Designing a minibinder for a Ycf48/Hcf136-like protein

The starting design is a 78-residue minibinder that lays its fourth β-strand alongside a strand of its target, a photosynthesis system II assembly factor Ycf48/Hcf136-like domain-containing protein from a candidate division TA06 bacterium. All structures and binding outcomes here come from prediction rather than measurement.

Target sequence: MSKRGLVVLGVMLLFLATPVRPGGVDSDPKHLPDTHRKLNGVCTVTEALTWAVGDSGIILRRGGSPAWQPVDVAGIVQEHWDFHGVSFLNSNIGWVVGEKNGDPNSHLGIVLKTTNGGQTWFISWPSPPPGVRAIPFSDIHFANQRHGWITAGEKYMLRTNDGGYTWVWMLTEGRGG

Starting design: SDDDDEVIVTVYYQDEDGEWKEATATEYEDEDDVPDSEELEVMAQKVLKAHPKAKEVQAVLTRNGEFVEGVLINPPPQ

Here is the predicted structure of the unmutated complex.
């Protein structure tokens, strides 16, 4: 019968909420992510809260309204990083991973952790050891606050049992057991 | 065979200036003595205790110069 958003606040919204957004184009920066940059990962935390991440420093949060809000990470030059994976356990605790952009021969990984919904972030660059090439981090998943995994390149995994303070790098190629 | 392999665990730390330093390096002749990931973490924690302002500590196992496994610690800011 009726669309939920059109009748939620019947008096006021019916006269102001005309959705004329042809082709999904909305030039209001409060309502759209940066459309010229690729989005790579999405995590829906609740029906009312979603995170999205992408190239050139994109981290977006949408909760409670139609507008996507950009999220700034202090302590890095954010546009120098392409973010590929995002995993949140709840509205407060989550992780973002990615790689440094701008050098096709170097893919230094980055891990961002928040415990306050993206207001501040613990930043780490789990550096490859000497003699190992920089490895992009492509995805991340946490089962709970302590236990999580990162995929890195074609043959590496990182595992944590303490919420991302220590990571075990492991070579997974040819290791089925 | 493991008798022919060069297995080394090196523990590195990154100082406050971002410079990497080697804290220890141990060669293992017997495969049975090669540390597992829990033992690598203990080695890394020991170096962190000796260098509490380190930005990162890594205990890295290499075999014939190639990376096999490593444990890294990124301590929170103080």
């Amino acid at each position: 019968m009726s669309k939920r958003g059109l009748v939620v606040l019947g008096v006021m919204l019916l006269f102001l909420a005309t959705p004329v957004r042809p082709g999904g184009v909305d030039s209001d920066p409060k309502h759209l992510p940066d459309t010229h940059r690729k989005l790579n990962g999405v995590c829906t935390v609740t029906e009312a809260l979603t995170w999205a991440v992408g190239d050139s420093g994109i981290i977006l949060r949408r909760g409670g309204s139609p507008a996507w809000q950009p999220v700034d990470v202090a302590g890095i030059v954010q546009e120098h990083w392409d973010f590929h994976g995002v995993s949140f356990l709840n509205s407060n605790i989550g992780w973002v991973v990615g790689e440094k952009n701008g050098d096709p021969n170097s893919h230094l990984g980055i891990v961002l952790k928040t415990t306050n919904g993206g207001q501040t972030w613990f930043i780490s660059w789990p550096s490859p050891p000497p003699g190992v090439r920089a490895i992009p981090f492509s995805d991340i998943h946490f089962a709970n606050q302590r236990h999580g995994w990162i995929t890195a390149g074609e043959k590496y995994m990182l595992r944590t049992n303490d919420g991302g303070y220590t990571w075990v790098w492991m070579l997974t190629e040819g290791r089925g057991g | 065979s493991d008798d022919d392999d060069e297995v080394i665990v090196t523990v590195y730390y990154q100082d406050e200036d971002g410079e990497w330093k080697e804290a220890t390096a141990t060669e293992y002749e017997d495969e049975d003595d090669v540390p597992d990931s829990e033992e690598l973490e203990v080695m890394a924690q020991k170096v962190l205790k000796a260098h509490p302002k380190a930005k990162e500590v890594q205990a890295v196992l290499t075999r014939n110069g190639e990376f096999v496994e490593g444990v890294l610690i990124n301590p929170p800011p103080q």

Below, residues numbered up to 78 are the binder's, and those above 100 are the target's. The binder's V68, G70, L72 and N74 form backbone hydrogen bonds with the target's L171, W169, W167 and Y165, respectively. Beside these paired strands, binder strands 1 and 3 meet a proline-rich target loop running from P126 to R133. Each mutant is compared with the parent sequence, meaning the best design so far.

1. E56→N shortens and neutralizes a strand 3 glutamate that hydrogen-bonds to the backbone of target S127. Taken on its own, the mutation appears to disfavor predicted binding. The mutant has no reliable placement on the target. Asparagine may be too short to reach the target backbone from here.

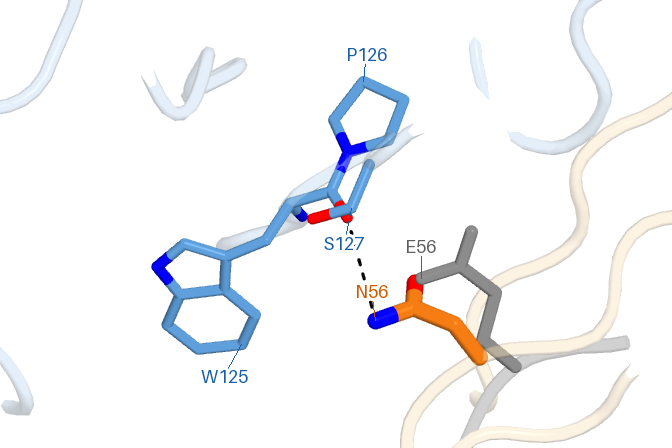
E56→N near target W125, P126 and S127, with the old side chain gray, the new one orange and target residues blue. Only one of the repeated predictions is pictured each time, with dashes for its possible hydrogen bonds; the text follows the consensus of the predictions, so the two can differ.

2. L72→E puts a charge on strand 4, where leucine rests against target P126, W167 and W169. Predicted affinity for the target worsens. No well-defined complex emerges, plausibly because a carboxylate is costly to strip of water and bury among nonpolar rings.

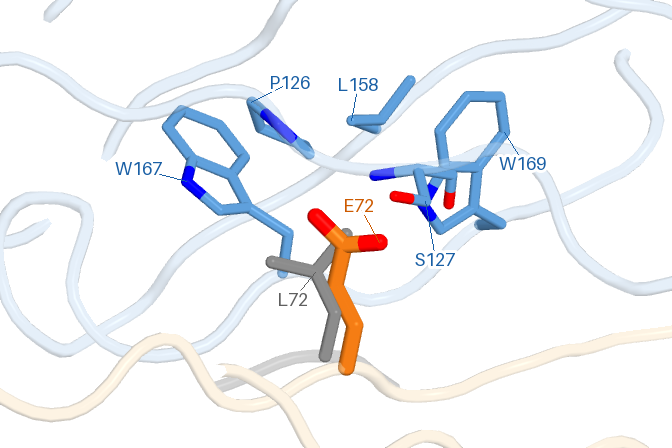
L72→E with target P126, W167 and W169.

3. I73→N makes the next strand 4 residue polar, replacing an isoleucine that only grazes target Y165 and T166. The binder bearing it is predicted to underperform the parent sequence. Its position on the target becomes uncertain. Such light contacts hardly explain the loss, though isoleucine's preference for β-strands may help hold the pairing edge in shape.

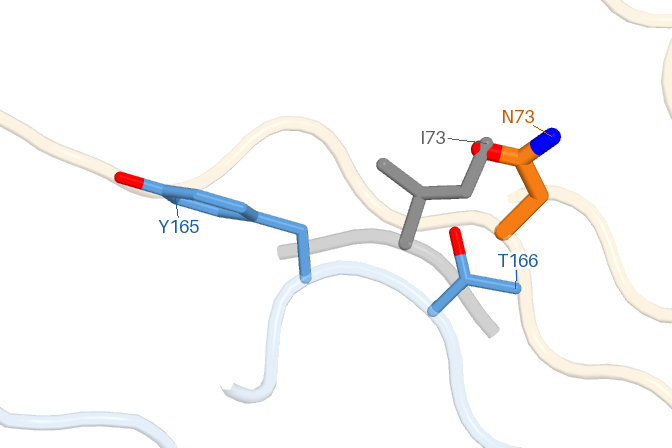
I73→N beside target Y165 and T166.

4. L72→Y sets a phenol ring where leucine meets target P126, W167 and W169. My read of the prediction is that there is probably no real difference, so leucine stays. Tyrosine keeps the backbone bond to W167 and still lies against P126 and W169, while trading its packing on W167 for P129. The exchange seems roughly even.

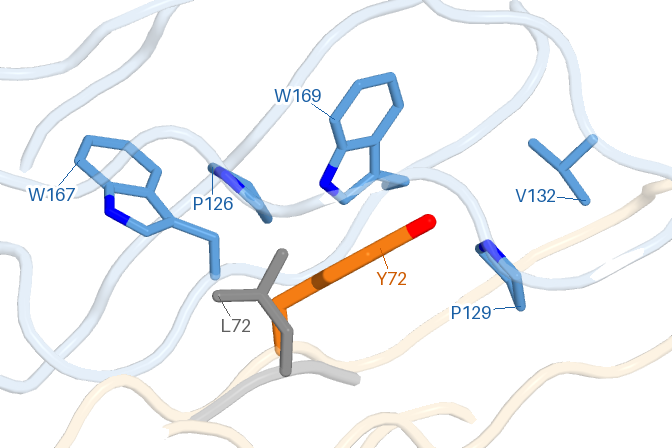
L72→Y among target P126, P129, W167 and W169.

5. G70→W places the largest side chain on a strand 4 glycine whose backbone pairs with target W169. In this mutant, modelled recognition of the target is poorer than in the parent sequence. No convincing binding arrangement is found. An indole probably crowds the space between the paired strands and the target loop.

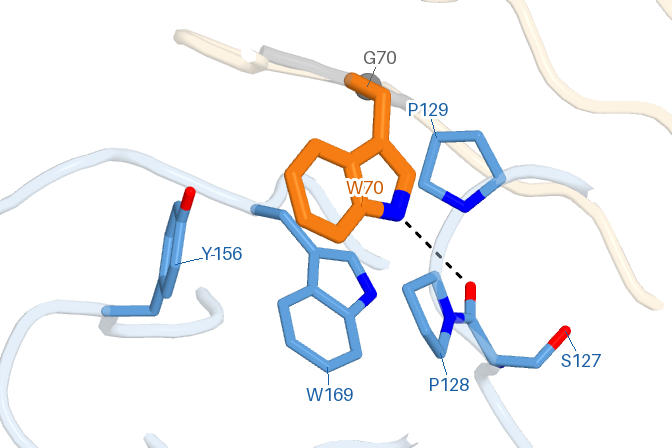
G70→W near target P128, P129, Y156 and W169.

6. V68→F enlarges a strand 4 residue that shares a backbone hydrogen bond with target L171. By itself, the mutation appears binding-neutral in the model and is not kept. Phenylalanine merely brushes target L171 and R175, and the backbone bond is no longer seen, suggesting that this end of the pairing contributes little.

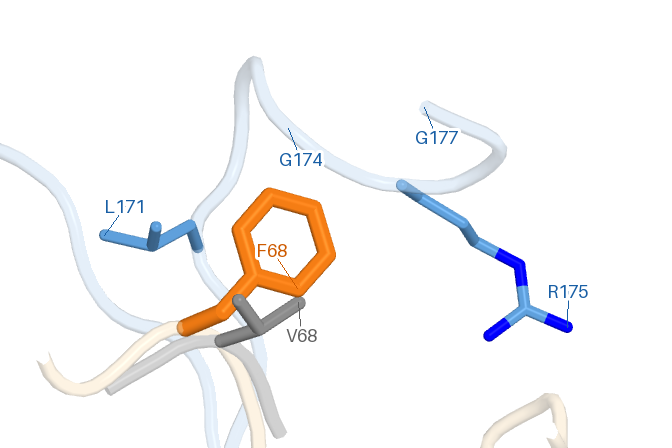
V68→F beside target L171 and R175.

7. L72→F offers a plain aromatic ring to the leucine's target partners, P126, W167 and W169. Computed affinity falls. The mutant cannot be placed with confidence. A rigid ring may fit less easily than leucine, but tyrosine is tolerated, so size alone is not the explanation.

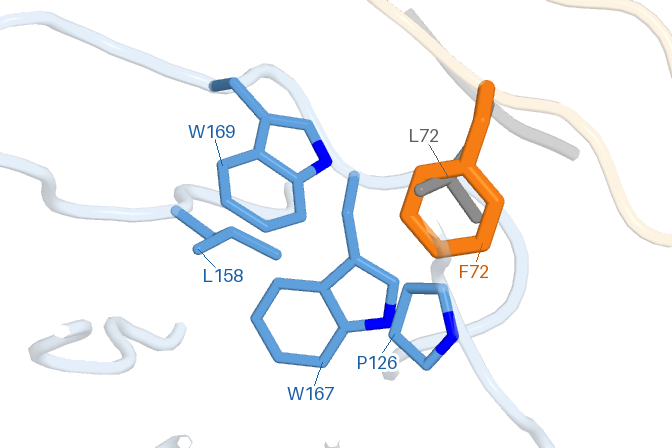
L72→F with target P126, L158, W167 and W169.

8. Q58→F replaces a strand 3 glutamine that hydrogen-bonds to the backbone of target S127. This binder is predicted to outperform the parent sequence by a wide margin, and it becomes the new parent. The ring lies against target P128, P129, P130 and W169. Elsewhere, binder P75 gains contact with Y165, while V60, F67 and V71 lose their contacts with P129, V132 and V168, respectively. Covering proline and tryptophan rings with a nonpolar side chain is probably worth much more than the old hydrogen bond.

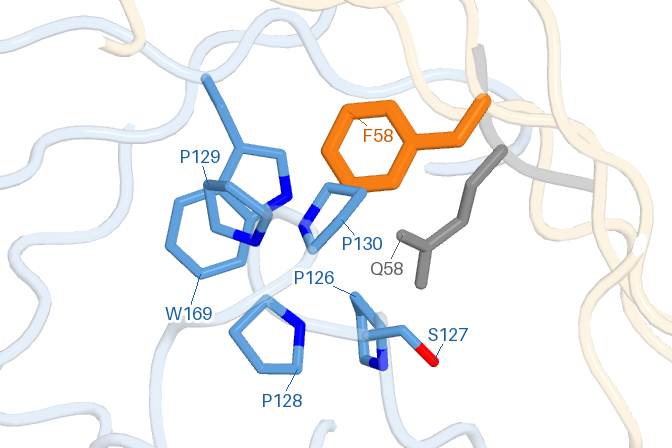
Q58→F with the target's P126 to P130 stretch and W169.

9. E56→Y exchanges the glutamate, which now touches target S127 and hydrogen-bonds to its backbone and side chain, for an aromatic residue. I read this as a probable gain in predicted affinity, and it is carried forward with F58. Tyrosine hydrogen-bonds to the backbone of target I123 and leans on P126, and the binder shifts. Its Y12 moves from P130 to P129 and V132, its W20 swaps packing against S127 for a hydrogen bond to that residue's backbone, and its S37 leaves V168. Tyrosine seems to suit the site by offering both a ring for the proline and a far-reaching hydroxyl.

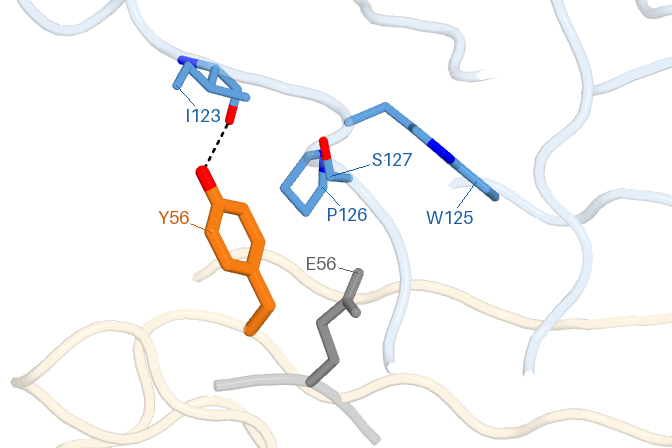
E56→Y near target I123, W125, P126 and S127.

10. Y12→E puts a carboxylate on strand 1, where tyrosine now covers target P129 and V132. Predicted recognition is far poorer than in the parent sequence. The model finds no dependable way to seat the mutant, which suggests that this nonpolar patch needs cover that glutamate cannot give.

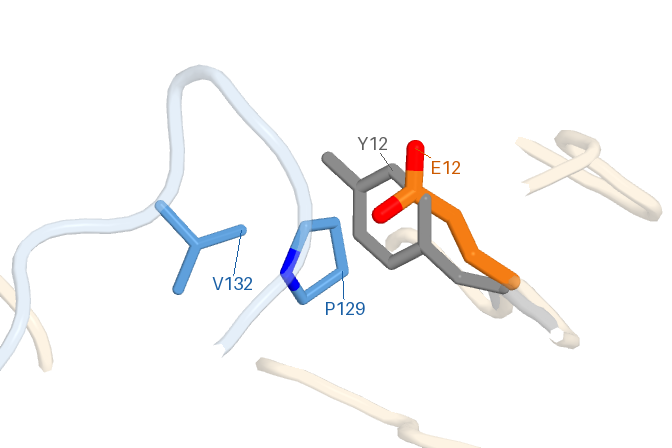
Y12→E laid onto the parent's pose, with target P129 and V132.

11. L72→F is made again, now in the shifted interface, where leucine contacts target W125 and P126 and pairs with the W167 backbone. Taken alone, it appears to weaken modelled binding. Phenylalanine keeps these interactions, but binder F58 loses its contact with W125. The two binder rings may compete for room.

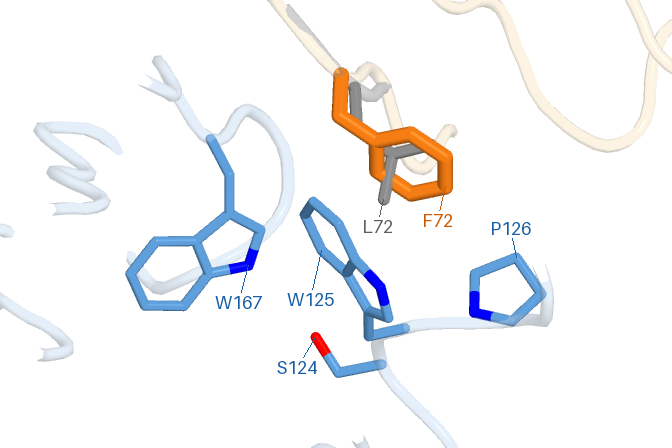
L72→F with target S124, W125, P126 and W167.

12. W20→L shrinks a binder loop residue that spans target P128, P129 and P130 and hydrogen-bonds to the S127 backbone. Expected affinity drops sharply. Leucine reaches only P130. Binder Y12 slips from P129 and V132 to P130, Y56 trades P126 for S127, and F58 picks up P128. The broad indole and its NH donor probably hold the target loop in register for the neighboring side chains.

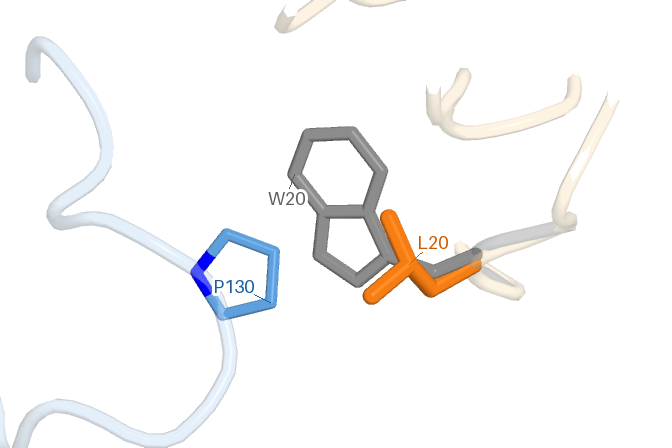
W20→L with target P130, the parent laid onto the mutant's pose.

13. E69→Y replaces a strand 4 glutamate that only skims target W169. The resulting binder underperforms the parent sequence in the prediction. Tyrosine settles against W169 and binder W20 gains P126, but F58 again parts from W125. That loss may outweigh the additions, although the contacts do not settle the matter.

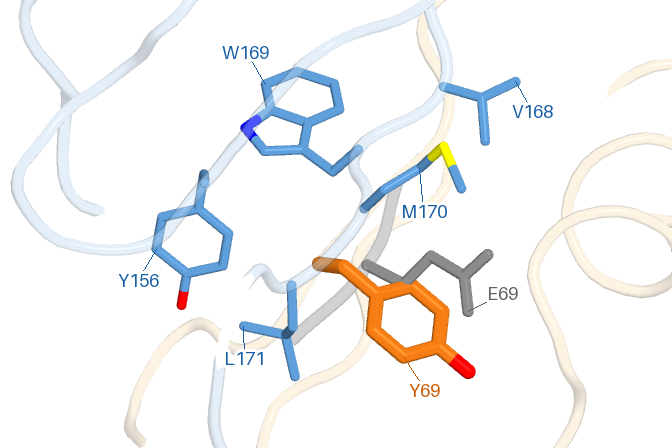
E69→Y near target Y156, W169 and M170.

14. Q78→Y alters the binder's last residue, which has no lasting contact with the target. My read is probably no real change in computed affinity, and glutamine stays. Tyrosine finds no steady partner either, as one might expect at a free chain end.

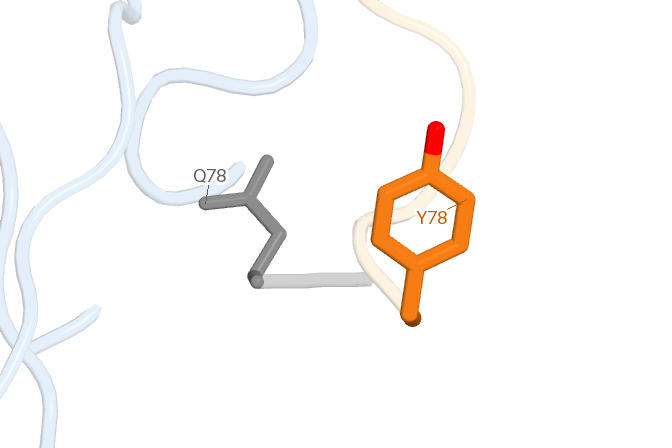
Q78→Y, with the parent laid onto the mutant's pose and no target residue near enough to draw.

15. V71→E introduces a charge midway along strand 4, where valine lightly touches target T166, W167 and V168. Modelled recognition is much poorer than in the parent sequence. No trustworthy complex results. The old contacts seem too slight to explain this, so valine may matter mainly by supporting the strand, as proposed for I73.

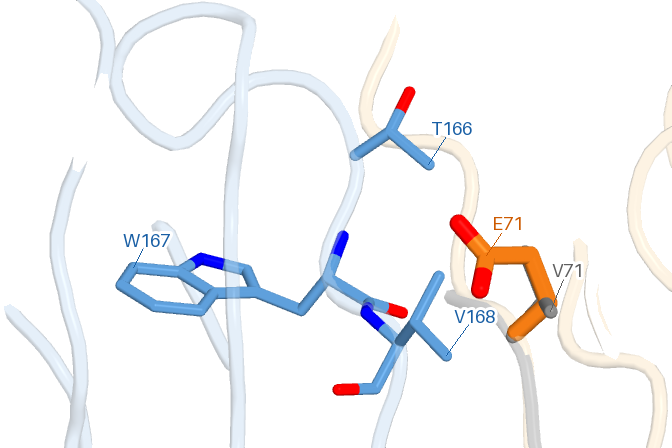
V71→E laid onto the parent's pose, with target T166, W167 and V168.

16. F58→L substitutes a smaller hydrophobic side chain for the ring that sits against target W125, P129 and W169. In isolation, it appears neutral for predicted binding, and phenylalanine is retained. Leucine keeps only P129, and binder W20 loses P130. Nonpolar cover of P129 may therefore matter more here than aromaticity.

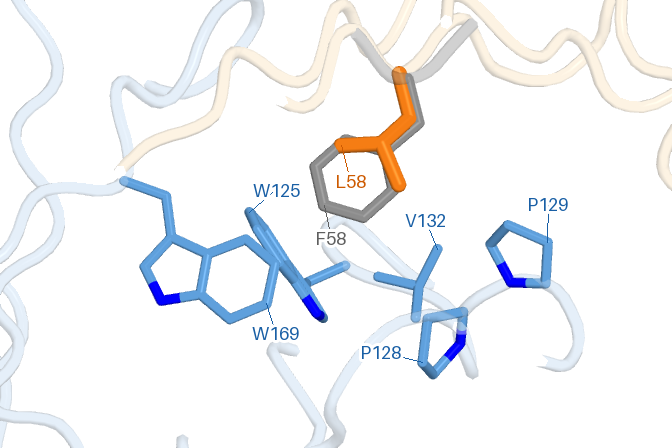
F58→L among target W125, P129 and W169.

17. P75→V replaces a proline at the end of strand 4 that makes glancing contact with target Y165. Predicted affinity improves, and this mutant becomes the parent sequence. Valine itself has no persistent target contact, but binder F67 gains V132 and P76 gains F122, while I73 loses Y165. The benefit is probably indirect, with a strand-favoring residue letting its neighbors sit better.

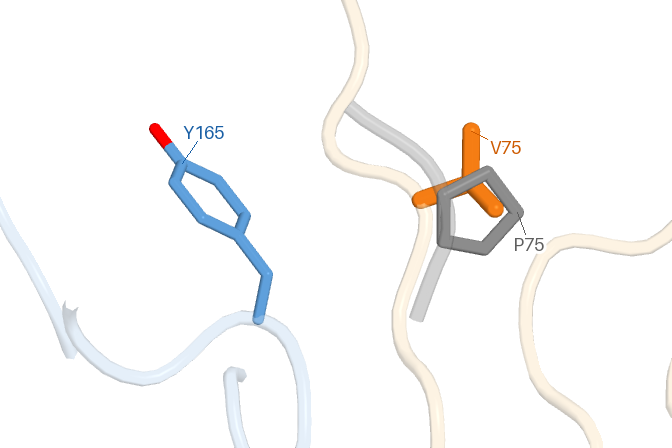
P75→V beside target Y165.

18. Y56→E restores the original glutamate where tyrosine contacts target I123 and P126 and hydrogen-bonds to the I123 backbone. This binder is predicted to fall far short of the parent sequence. Glutamate returns to its hydrogen bonds with S127, and the binder shifts. Its Y12 moves from P129 and V132 back to P130, W20 loses its bond to S127, S37 regains V168, and E41 approaches the like-charged target D162. The reversal supports the idea that position 56 sets how the whole binder sits.

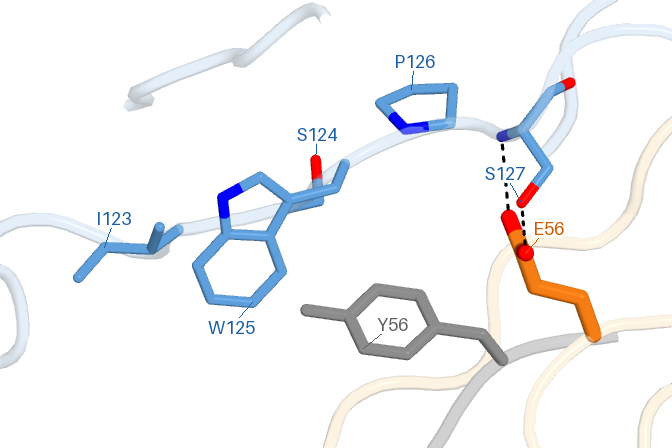
Y56→E with the target's I123 to S127 stretch.

The best design overall carries E56→Y + Q58→F + P75→V. It has a confidently modelled interface and is predicted to bind far better than the starting design.

Final design: SDDDDEVIVTVYYQDEDGEWKEATATEYEDEDDVPDSEELEVMAQKVLKAHPKAKYVFAVLTRNGEFVEGVLINVPPQ

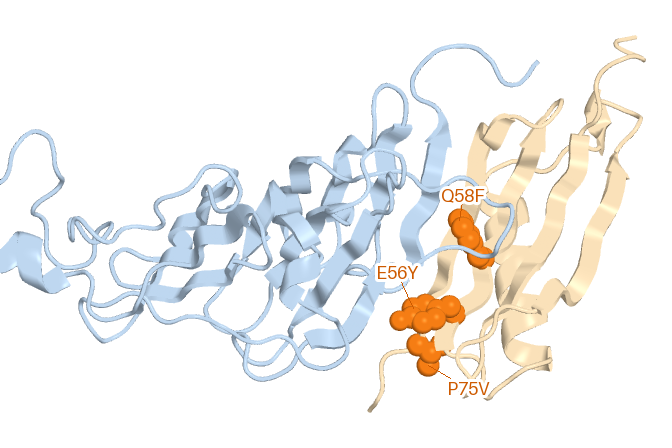
The whole final complex, with the target pale blue, the binder pale orange and the side chains that differ from the start as orange spheres.

The predictions favor a binder that pairs its strand 4 with the target's Y165 to L171 stretch and covers the neighboring proline-rich loop with largely nonpolar side chains. Along the strand, they favor glycine at 70, β-branched hydrophobic residues at 71 and 73, leucine at 72 and valine over proline at 75. Tyrosine at 72 is tolerated in the starting design. In the final model, binder N74 hydrogen-bonds to target S124, G164 and Y165, while F67 and P76 add packing at either end, though no mutation tests these three.

Against the loop, the predictions favor tyrosine at 12, tryptophan at 20, tyrosine at 56 and a hydrophobic residue, phenylalanine or leucine, at 58. The rings at 20 and 56 each combine proline packing with a hydrogen bond to the target backbone. The models disfavor glutamate at 12, 56, 71 or 72, asparagine at 56 or 73, and leucine at 20. Extra rings are no general remedy: they bring no predicted gain at 68 or 78, and tyrosine at 69, tryptophan at 70 and phenylalanine at 72 all lower predicted affinity.